The target was a DUF1273 family protein from Dysgonomonas, possibly a single domain of it.

Target sequence: MDNIHINKSKTIAFTGHRHINGDNIAPLREELTHTIHQQYLNGYTTYIVGGAVGFDLLAAEIVLELQQEFTDIQLLCAVPYAGHHIYFRNESMQRYIHIADKATANIILSTHYYDDCSLRRNDYMIEHCSLLIAYYGQSSRSGTGYTVRRAEANNIPIINLYKQSKP

Starting nanobody (VHH), numbered sequentially along the chain: QVQLVESGGGLVQAGGSLRLSCTASGYKGKFLEMAWYRQAPGKERELVAAIYINGFPYYADSVKGRFTISRDNTKNTVSLQMDSLKPEDTAVYYCNADPDGFGDSPEIDFWGQGTQVTVSS

Predicted structure:
Amino acid sequence: MDNIHINKSKTIAFTGHRHINGDNIAPLREELTHTIHQQYLNGYTTYIVGGAVGFDLLAAEIVLELQQEFTDIQLLCAVPYAGHHIYFRNESMQRYIHIADKATANIILSTHYYDDCSLRRNDYMIEHCSLLIAYYGQSSRSGTGYTVRRAEANNIPIINLYKQSKP
Amino acid sequence: QVQLVESGGGLVQAGGSLRLSCTASGYKGKFLEMAWYRQAPGKERELVAAIYINGFPYYADSVKGRFTISRDNTKNTVSLQMDSLKPEDTAVYYCNADPDGFGDSPEIDFWGQGTQVTVSS
């Protein structure tokens, strides 16, 4: 594990569903880009993702795009165990490999899998951030729900970009 | 094949208690999240409580303080102690177990067949 000093007060974490409805991707990308840009202007220069498929990869890609213009932006990937991506499907694996190659640091929390390694990774992110940007539906039973609930328990503000569809 | 079997449902008077139990069999790993959902007639299924493998619990606001979720990781069993039951708690209660909802190792989750809880006034 890299011995990285993280300025919690300038750090934003992300959590979100692993599946994003195709009709929602473009609007979410636009809103997420705007949100990250606004938070950078508010002084948040460090962004930490969990490296999971779905929202995490989207958020990481947007951070890397903004980093091209704002070179003091840092992207950190919190990885639950070495090699966690080895079973990702081809598209997600290629996206993850690109992100990991361009990230400021990859924080590998364990050399091997253990039963709650993903929960430890999410706790690590909550311990090192002061704001959470989420894509979390109210009925979620995923790890995104865990991370949102941990943020609430630690009084970390949450910007939730999930929009409940109206009839 | 993975099977989730609920038990403990039934008919109870308002103010009474029930304890639901669910055991998952046929799965070699562990579940990061186990949960109880409920569905009343004509309503959408809603999350009631969840408990993660590290013991961290979650409760919907409507049941907080009245229900207690617990799990036994060695038996892959999740239980829901339901106290101070109200007629509004009447529903079919479903067990759910999720091996990995984070997308680190994407797998599908598993559902039980449901058990009826009826709270009479």
């Amino acid at each position: 594990m890299d011995n990285i000093h993280i300025n919690k007060s300038k750090t934003i974490a992300f959590t979100g569903h692993r599946h994003i409805n195709g009709d929602n991707i473009a609007p979410l990308r636009e809103e997420l880009t705007h949100t990250i840009h606004q938070q950078y202007l508010n002084g948040y220069t460090t962004y930490i993702v969990g490296g999971a498929v779905g929202f995490d990869l989207l958020a990481a890609e947007i951070v890397l795009e903004l980093q091209q213009e704002f070179t003091d932006i840092q992207l950190l990937c919190a990885v639950p165990y070495a090699g966690h991506h080895i079973y990702f499907r081809n598209e997600s694996m290629q996206r993850y490999i690109h992100i990991a190659d361009k990230a400021t640091a990859n924080i590998i929390l364990s050399t091997h899998y253990y039963d709650d390694c993903s929960l430890r990774r999410n706790d690590y992110m909550i311990e090192h951030c002061s704001l959470l940007i989420a894509y979390y539906g109210q009925s979620s039973r995923s790890g995104t729900g865990y991370t949102v609930r941990r943020a609430e328990a630690n009084n970390i503000p949450i910007i939730n970009l999930y929009k409940q569809s109206k009839p | 094949q993975v099977q989730l079997v609920e038990s403990g449902g039934g008919l109870v008077q308002a103010g009474g208690s029930l304890r639901l139990s669910c055991t998952a069999s046929g799965y070699k790993g562990k579940f990061l999240e186990m949960a109880w959902y409920r569905q009343a007639p004509g309503k959408e299924r809603e999350l009631v409580a969840a408990i993660y493998i590290n013991g961290f619990p979650y409760y919907a606001d409507s049941v907080k303080g009245r229900f207690t979720i617990s799990r036994d990781n060695t038996k892959n069993t999740v239980s829901l102690q339901m106290d101070s039951l109200k007629p509004e708690d009447t529903a079919v209660y479903y067990c759910n177990a999720d091996p990995d909802g984070f997308g680190d190792s994407p797998e599908i989750d598993f559902w039980g067949q449901g058990t009826q809880v009826t709270v009479s006034s």

All structures and outcomes were computed predictions, and none was measured in an assay.

## Variant 1: N54S/D109L

In the starting design, the initial reference, binder Asn54 in CDR2 packed against target Leu119 and hydrogen-bonded to Tyr146. Binder Asp109 in CDR3 formed a salt bridge with target Arg141. Predicted affinity fell sharply following N54S/D109L. No reliable pose emerged. Serine may have been too short for the hydrogen bond, and leucine cannot pair with a charge, but the two effects could not be separated.

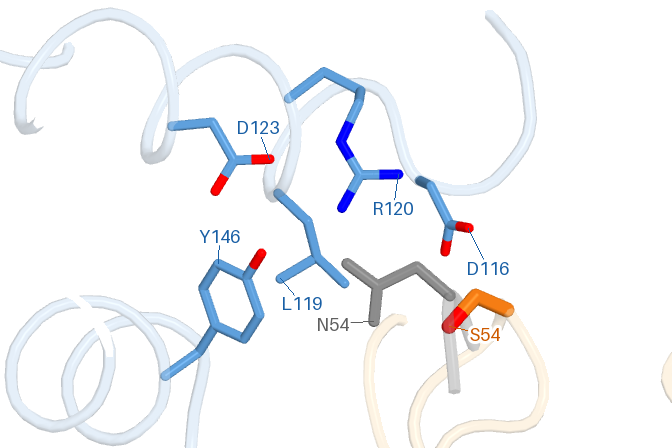
N54S near target Asp116, Leu119 and Tyr146, with the old side chain gray, the new one orange and target residues blue. Dashes in these pictures mark polar contacts in a single prediction; the text counts only contacts that most of the models share.

## Variant 2: N54F

A single swap placed an aromatic ring at binder position 54, where asparagine had met target Leu119 and Tyr146. With N54F, the modelled complex seemed far more loosely bound. The binder could not be placed with confidence. Phenylalanine lacks the hydrogen-bonding amide and may also have been too bulky.

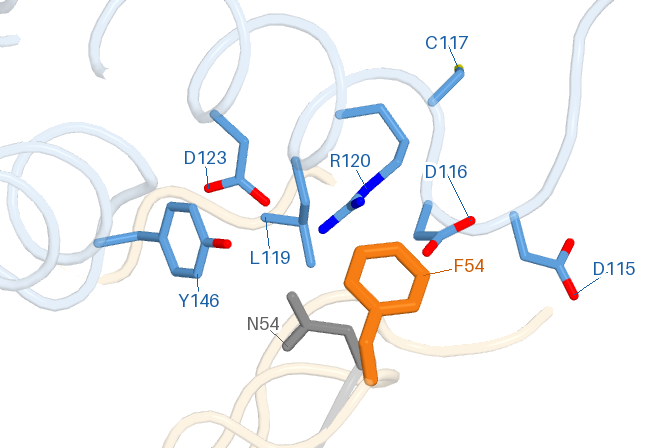
N54F laid onto the reference pose, near target Asp116, Leu119 and Tyr146.

## Variant 3: Y52L

Binder Tyr52 in CDR2 packed against target Tyr146 and hydrogen-bonded to both its backbone and Arg149. The Y52L variant showed much poorer predicted binding. Its pose was uncertain. Leucine kept some hydrophobic character, but the site probably depended on the ring and hydroxyl of tyrosine.

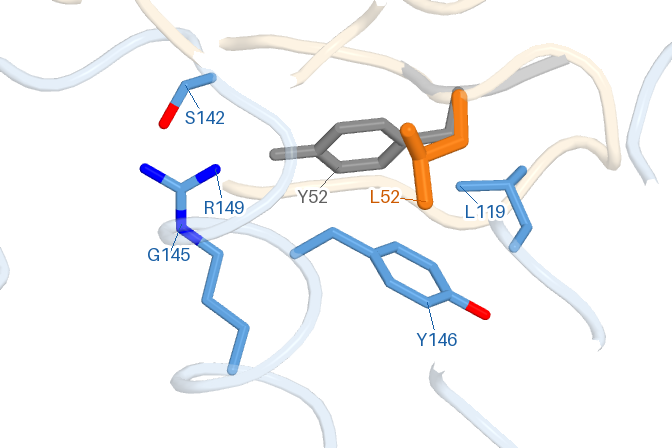
Y52L laid onto the reference pose, near target Tyr146 and Arg149.

## Variant 4: N54M

Flexible methionine replaced binder Asn54, the neighbor of target Leu119 and Tyr146. Computed affinity decreased greatly following N54M. No dependable binding mode was found. Since a pliable side chain fared as badly as a rigid ring, the missing amide was a plausible common cause.

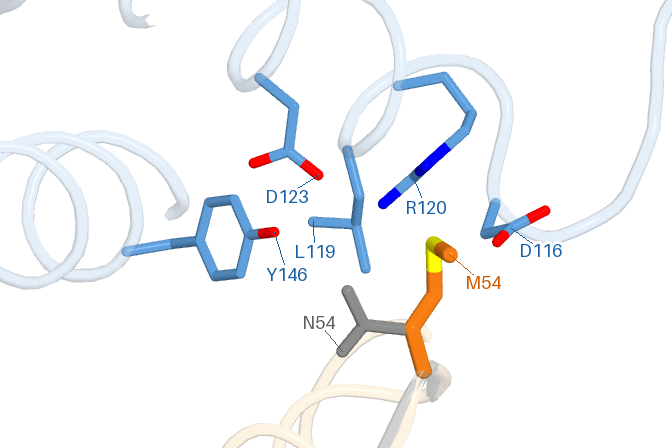
N54M laid onto the reference pose, near target Leu119 and Tyr146.

## Variant 5: Y58H/E107K

Binder Tyr58 in CDR2 packed against target Arg149, and the backbone of binder Glu107 in CDR3 hydrogen-bonded to target Arg18. With Y58H/E107K, the predicted complex seemed about as tightly bound as the reference, which was retained.

His58 still lay against Arg149, whereas Lys107 only grazed target Ser142. Binder Glu33 gained a salt bridge to Arg149, and binder Asp98 met target Arg141. A smaller ring apparently sufficed at position 58, although the new contacts may have offset a loss.

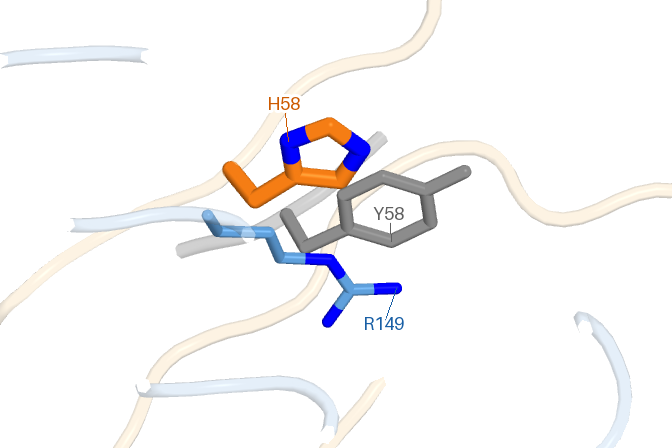
Y58H beside target Arg149.

## Variant 6: Y58T/D100E

These swaps replaced binder Tyr58, which rested on target Arg149, and Asp100 in CDR3, whose backbone hydrogen-bonded to target Arg18. The Y58T/D100E variant showed far weaker predicted binding. Its contacts could not be assigned reliably. Unlike histidine, threonine offers arginine no flat face, but the longer acid at position 100 could equally have disturbed the loop.

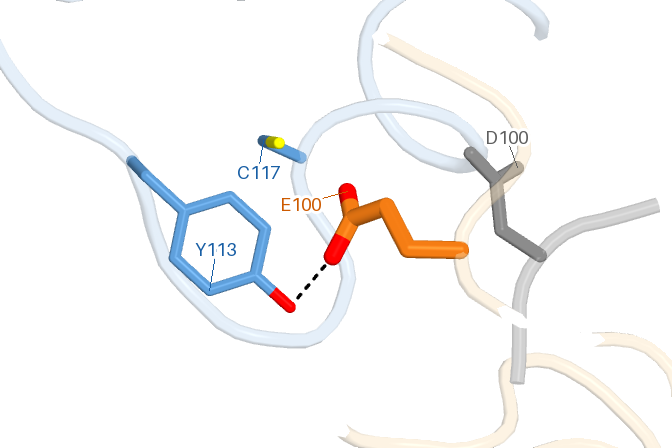
D100E near target Tyr113 and Cys117.

## Variant 7: N54L/S105Y

Binder Asn54 contacted target Leu119 and Tyr146, while Ser105 in CDR3 had no consistent partner. Predicted affinity dropped steeply following N54L/S105Y. The pose was unresolved. Leucine is close to asparagine in size, which again suggested a need for the amide, although Tyr105 may have contributed.

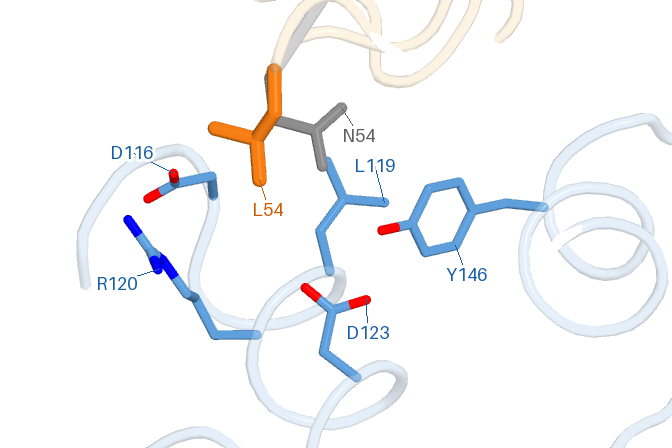
N54L near target Asp116, Leu119 and Tyr146.

## Variant 8: Y52H

Histidine replaced binder Tyr52, which had packed on target Tyr146 and hydrogen-bonded to its backbone and to Arg149. With Y52H, the computed complex seemed much more loosely bound. No convincing pose was obtained. Histidine is aromatic and polar, but probably could not reach as far as the tyrosine hydroxyl.

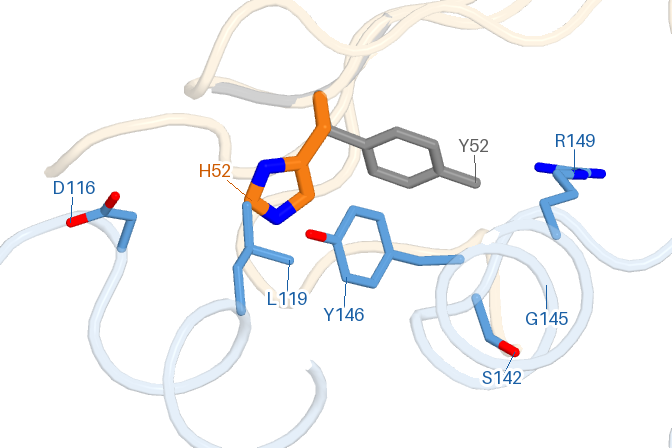
Y52H laid onto the reference pose, near target Tyr146 and Arg149.

## Variant 9: Y52I/F102Y

Binder Tyr52 engaged target Tyr146 and Arg149, and Phe102 in CDR3 packed against target Ser118, Leu119, Asn122 and Gly143. The Y52I/F102Y variant showed much poorer modelled binding. The binder's placement was uncertain. Given the earlier single swaps, losing Tyr52 could have explained this alone, so the effect of the added hydroxyl at position 102 remained unknown.

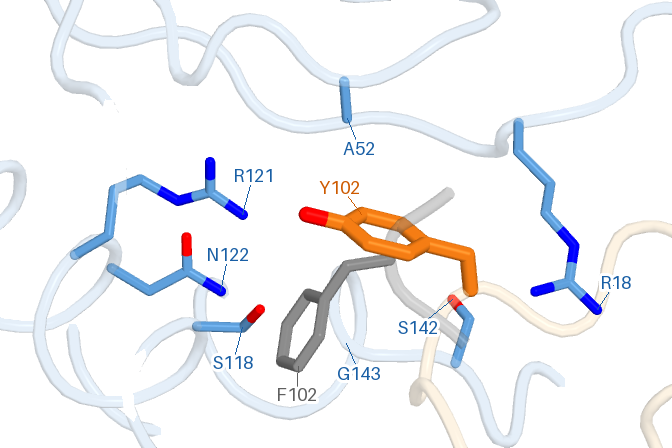
F102Y laid onto the reference pose, near target Ser118, Asn122 and Gly143.

## Variant 10: A50Y/Y52A

This pair moved a tyrosine within CDR2, from binder position 52, against target Tyr146 and Arg149, to position 50, where alanine had made no stable contact. Expected affinity decreased greatly following A50Y/Y52A. No trustworthy pose resulted. The relocated ring apparently could not stand in for Tyr52 and may have added crowding of its own.

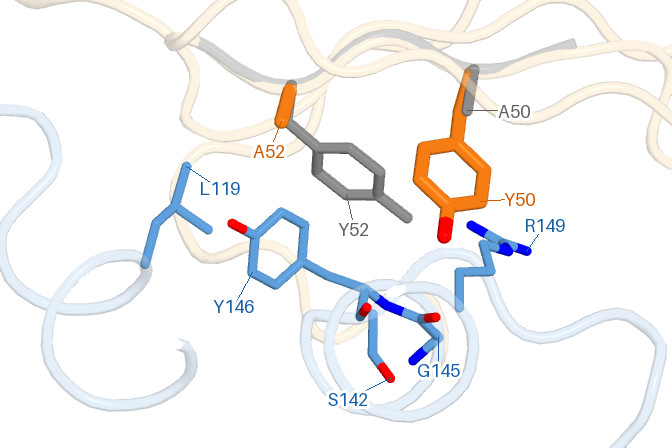
A50Y/Y52A laid onto the reference pose, near target Tyr146 and Arg149.

## Variant 11: F56I/Y58A

Binder Phe56 in CDR2 packed against target Tyr146, Arg149 and Arg150, with binder Tyr58 also on Arg149. With F56I/Y58A, the predicted complex seemed far more loosely bound. Its geometry could not be established. Aromatic rings pack well against arginine, and removing both probably left this helix poorly covered, though neither swap was isolated.

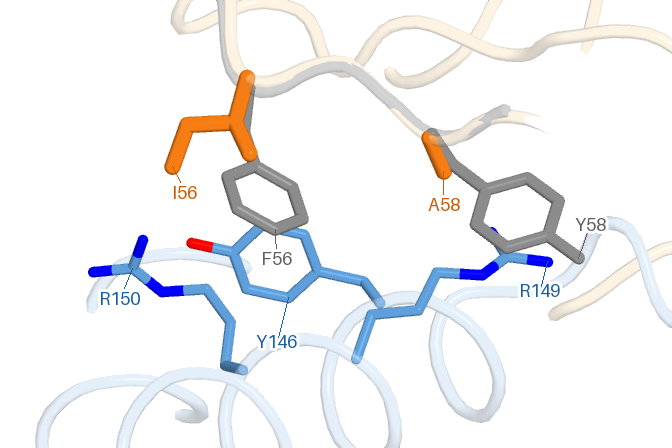
F56I/Y58A laid onto the reference pose, near target Tyr146, Arg149 and Arg150.

## Variant 12: L32F/Y58Q

Binder Leu32 in CDR1 lightly brushed target Asp115, Asp116 and Ser118, and binder Tyr58 lay on target Arg149. The L32F/Y58Q variant showed much weaker predicted binding. The pose was again unreliable. Crowding by Phe32 or loss of the ring at position 58 could have been responsible.

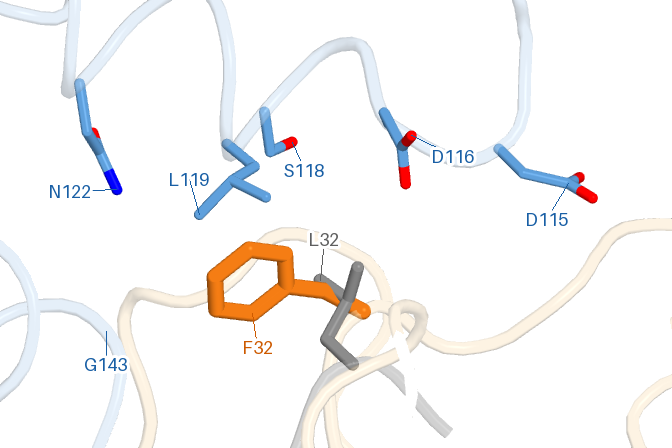
L32F near target Asp115, Asp116 and Ser118.

## Variant 13: D104Y

Binder Asp104 in CDR3 packed against target His84, hydrogen-bonded to Ser118 and formed a salt bridge with Arg121. Predicted affinity was roughly maintained following D104Y, and the reference stayed unchanged.

Tyr104 packed against target Phe88 instead. Binder Glu33 gained contact with target Ser142 and a salt bridge to Arg149, and binder Asn54 met target Asp116. Binder Phe56 lost target Arg149, while binder Phe102 lost target Leu119 and Gly143. Gains and losses may have balanced, and a charge at position 104 appeared dispensable.

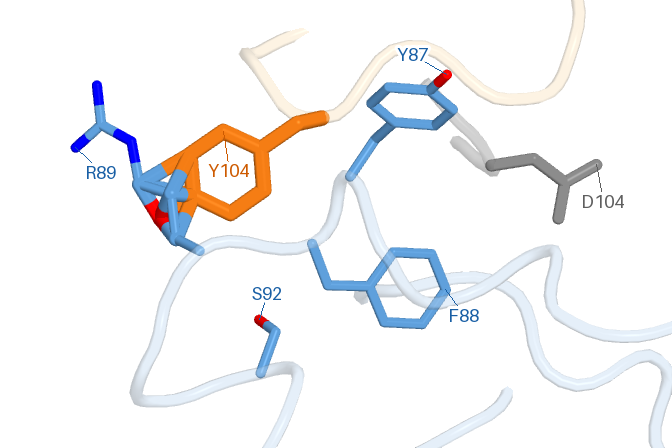
D104Y with the old binder laid onto the new pose, near target Tyr87, Phe88 and Arg89.

## Variant 14: F56W

This swap enlarged the ring at binder position 56, which lay against target Tyr146, Arg149 and Arg150. With F56W, the modelled complex seemed more tightly bound, and this variant became the reference.

Trp56 kept the same partners, but the pose shifted. Binder Glu33 formed a salt bridge with target Arg149, binder Asn54 met target Asp116, and binder Asp104 met target Val53. Binder Phe102 left target Leu119 and Gly143. Most of these changes had also accompanied the neutral D104Y, so the likelier source of the gain was the broader indole covering the tyrosine and arginines more fully.

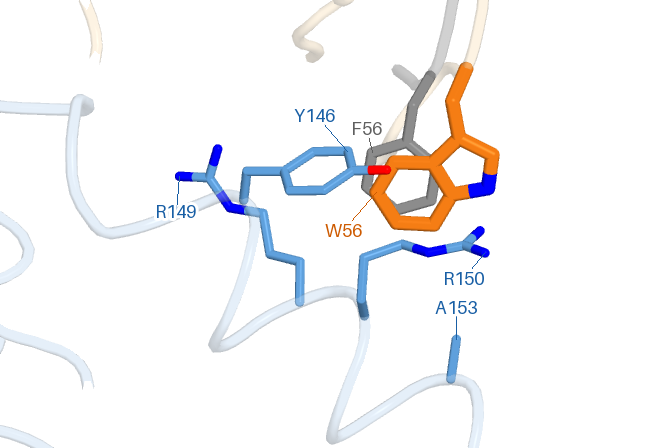
F56W against target Tyr146, Arg149 and Arg150.

## Variant 15: K30N/W56S

Binder Lys30 in CDR1 packed against target Asp115 and formed a salt bridge with it, while binder Trp56 covered target Tyr146, Arg149 and Arg150. The K30N/W56S variant showed far poorer predicted binding than the F56W reference. No credible pose remained. Both a charge pair and a large aromatic surface were removed, and either loss may have mattered.

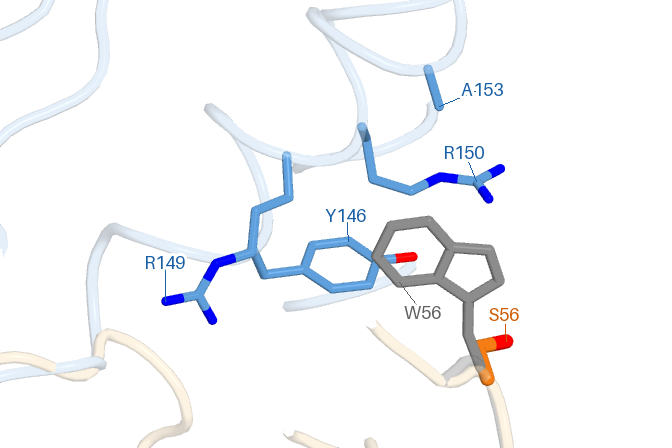
W56S laid onto the reference pose, near target Tyr146, Arg149 and Arg150.

## Variant 16: G101W/D104E

In the reference, binder Gly101 in CDR3 only skimmed target Arg18. Binder Asp104 now packed against target Val53, Phe88 and Arg89, with a salt bridge to Arg89 and a hydrogen bond to its backbone. Computed affinity increased following G101W/D104E, and both swaps were carried forward.

The backbone of Trp101 hydrogen-bonded to Arg18. Glu104 kept Val53 and the Arg89 salt bridge, lost Phe88 and the backbone bond, and packed against and hydrogen-bonded to target Ser92. The longer acid may have reached further, or replacing glycine may have steadied the loop; neither swap was tested alone.

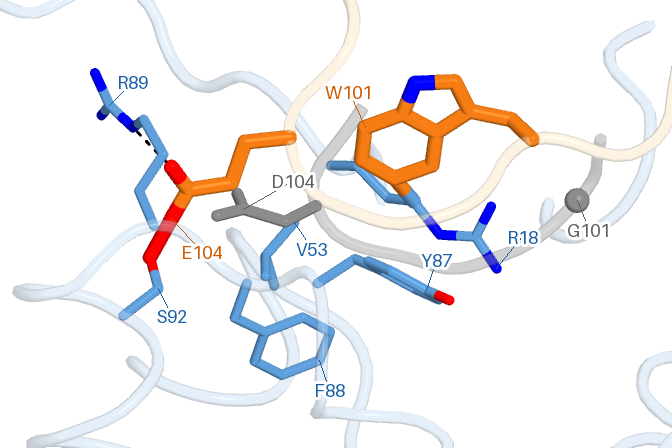
G101W/D104E near target Arg18, Val53, Arg89 and Ser92.

## Variant 17: D98E/W101P

Binder Asp98 in CDR3 hydrogen-bonded to the side chain and backbone of target Ser142, and the backbone of binder Trp101 bonded to target Arg18. With D98E/W101P, the predicted complex seemed more tightly bound, making this the new reference.

Glu98 packed against Ser142 without the hydrogen bonds, and Pro101 packed against Arg18. The backbone of binder Gly103 now bonded to Arg18, and binder Glu104 regained target Phe88. The contacts alone did not clearly explain the gain. Proline may have held the loop in a favorable shape, but its contribution could not be separated from that of Glu98.

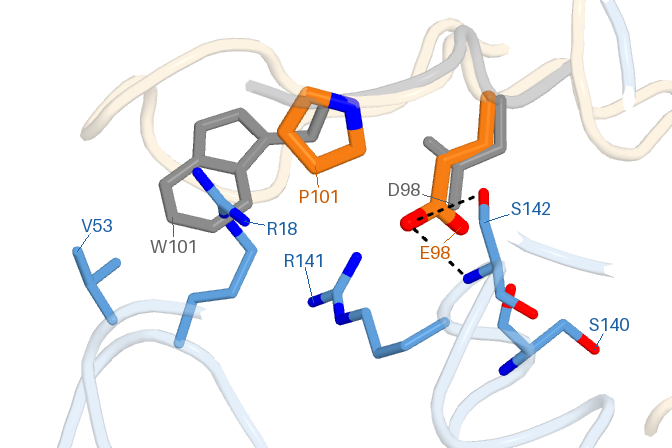
D98E/W101P near target Arg18, Arg141 and Ser142.

## Variant 18: E33D

This swap shortened binder Glu33 in CDR1, which formed a salt bridge with target Arg149 in the reference. The E33D variant showed poorer predicted binding and was not kept. Asp33 paired with target Arg141 instead. The shorter acid probably could not reach Arg149, and Arg141, already paired with binder Asp109, may have been a less useful partner.

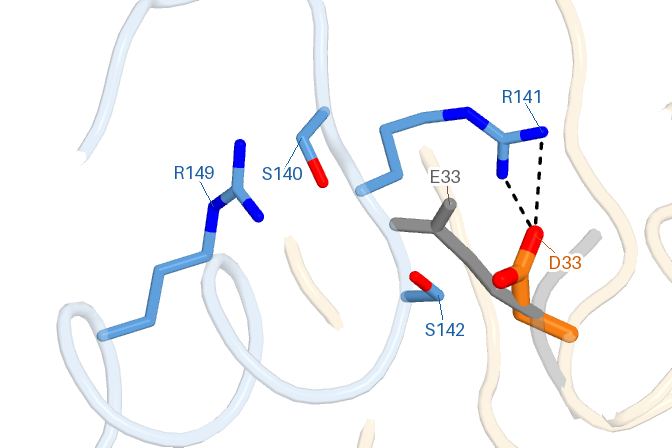
E33D near target Arg141 and Arg149.

## Final design and target preferences

The best design was variant 17, which carried F56W/D98E/G101P/D104E relative to the start. It had a confidently modelled interface and far stronger predicted binding than the starting nanobody.

Final sequence: QVQLVESGGGLVQAGGSLRLSCTASGYKGKFLEMAWYRQAPGKERELVAAIYINGWPYYADSVKGRFTISRDNTKNTVSLQMDSLKPEDTAVYYCNAEPDPFGESPEIDFWGQGTQVTVSS

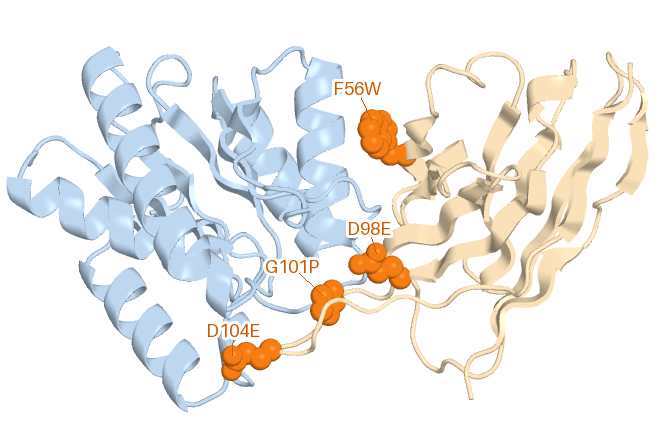
The final complex, with the target pale blue, the binder pale orange and side chains that differ from the start as orange spheres.

The predictions favored aromatic CDR2 side chains against the target helix bearing Tyr146, Arg149 and Arg150. The binder did best with tyrosine at position 52 for packing and hydrogen bonding, and tryptophan at 56 for broad coverage. A ring at 58, tyrosine or histidine, appeared useful, although that position was only changed in pairs. Asparagine was favored at binder position 54, where it packed on target Asp116 and Leu119 and hydrogen-bonded to Tyr146.

Around this core, the modelled interface used complementary charges: binder Glu33 with target Arg149, binder Lys30 with target Asp115, and binder Asp109 with target Arg141. Only the first was probed alone, and it favored the longer acid. In CDR3, the preferred combination placed binder Glu98 at target Ser142, binder Pro101 and the Gly103 backbone at target Arg18, and binder Glu104 among target Val53, Phe88, Arg89 and Ser92.

The predictions argued against replacing binder Tyr52, putting hydrophobic side chains at 54 or shortening Glu33, and, less directly, against removing the rings at 56 and 58.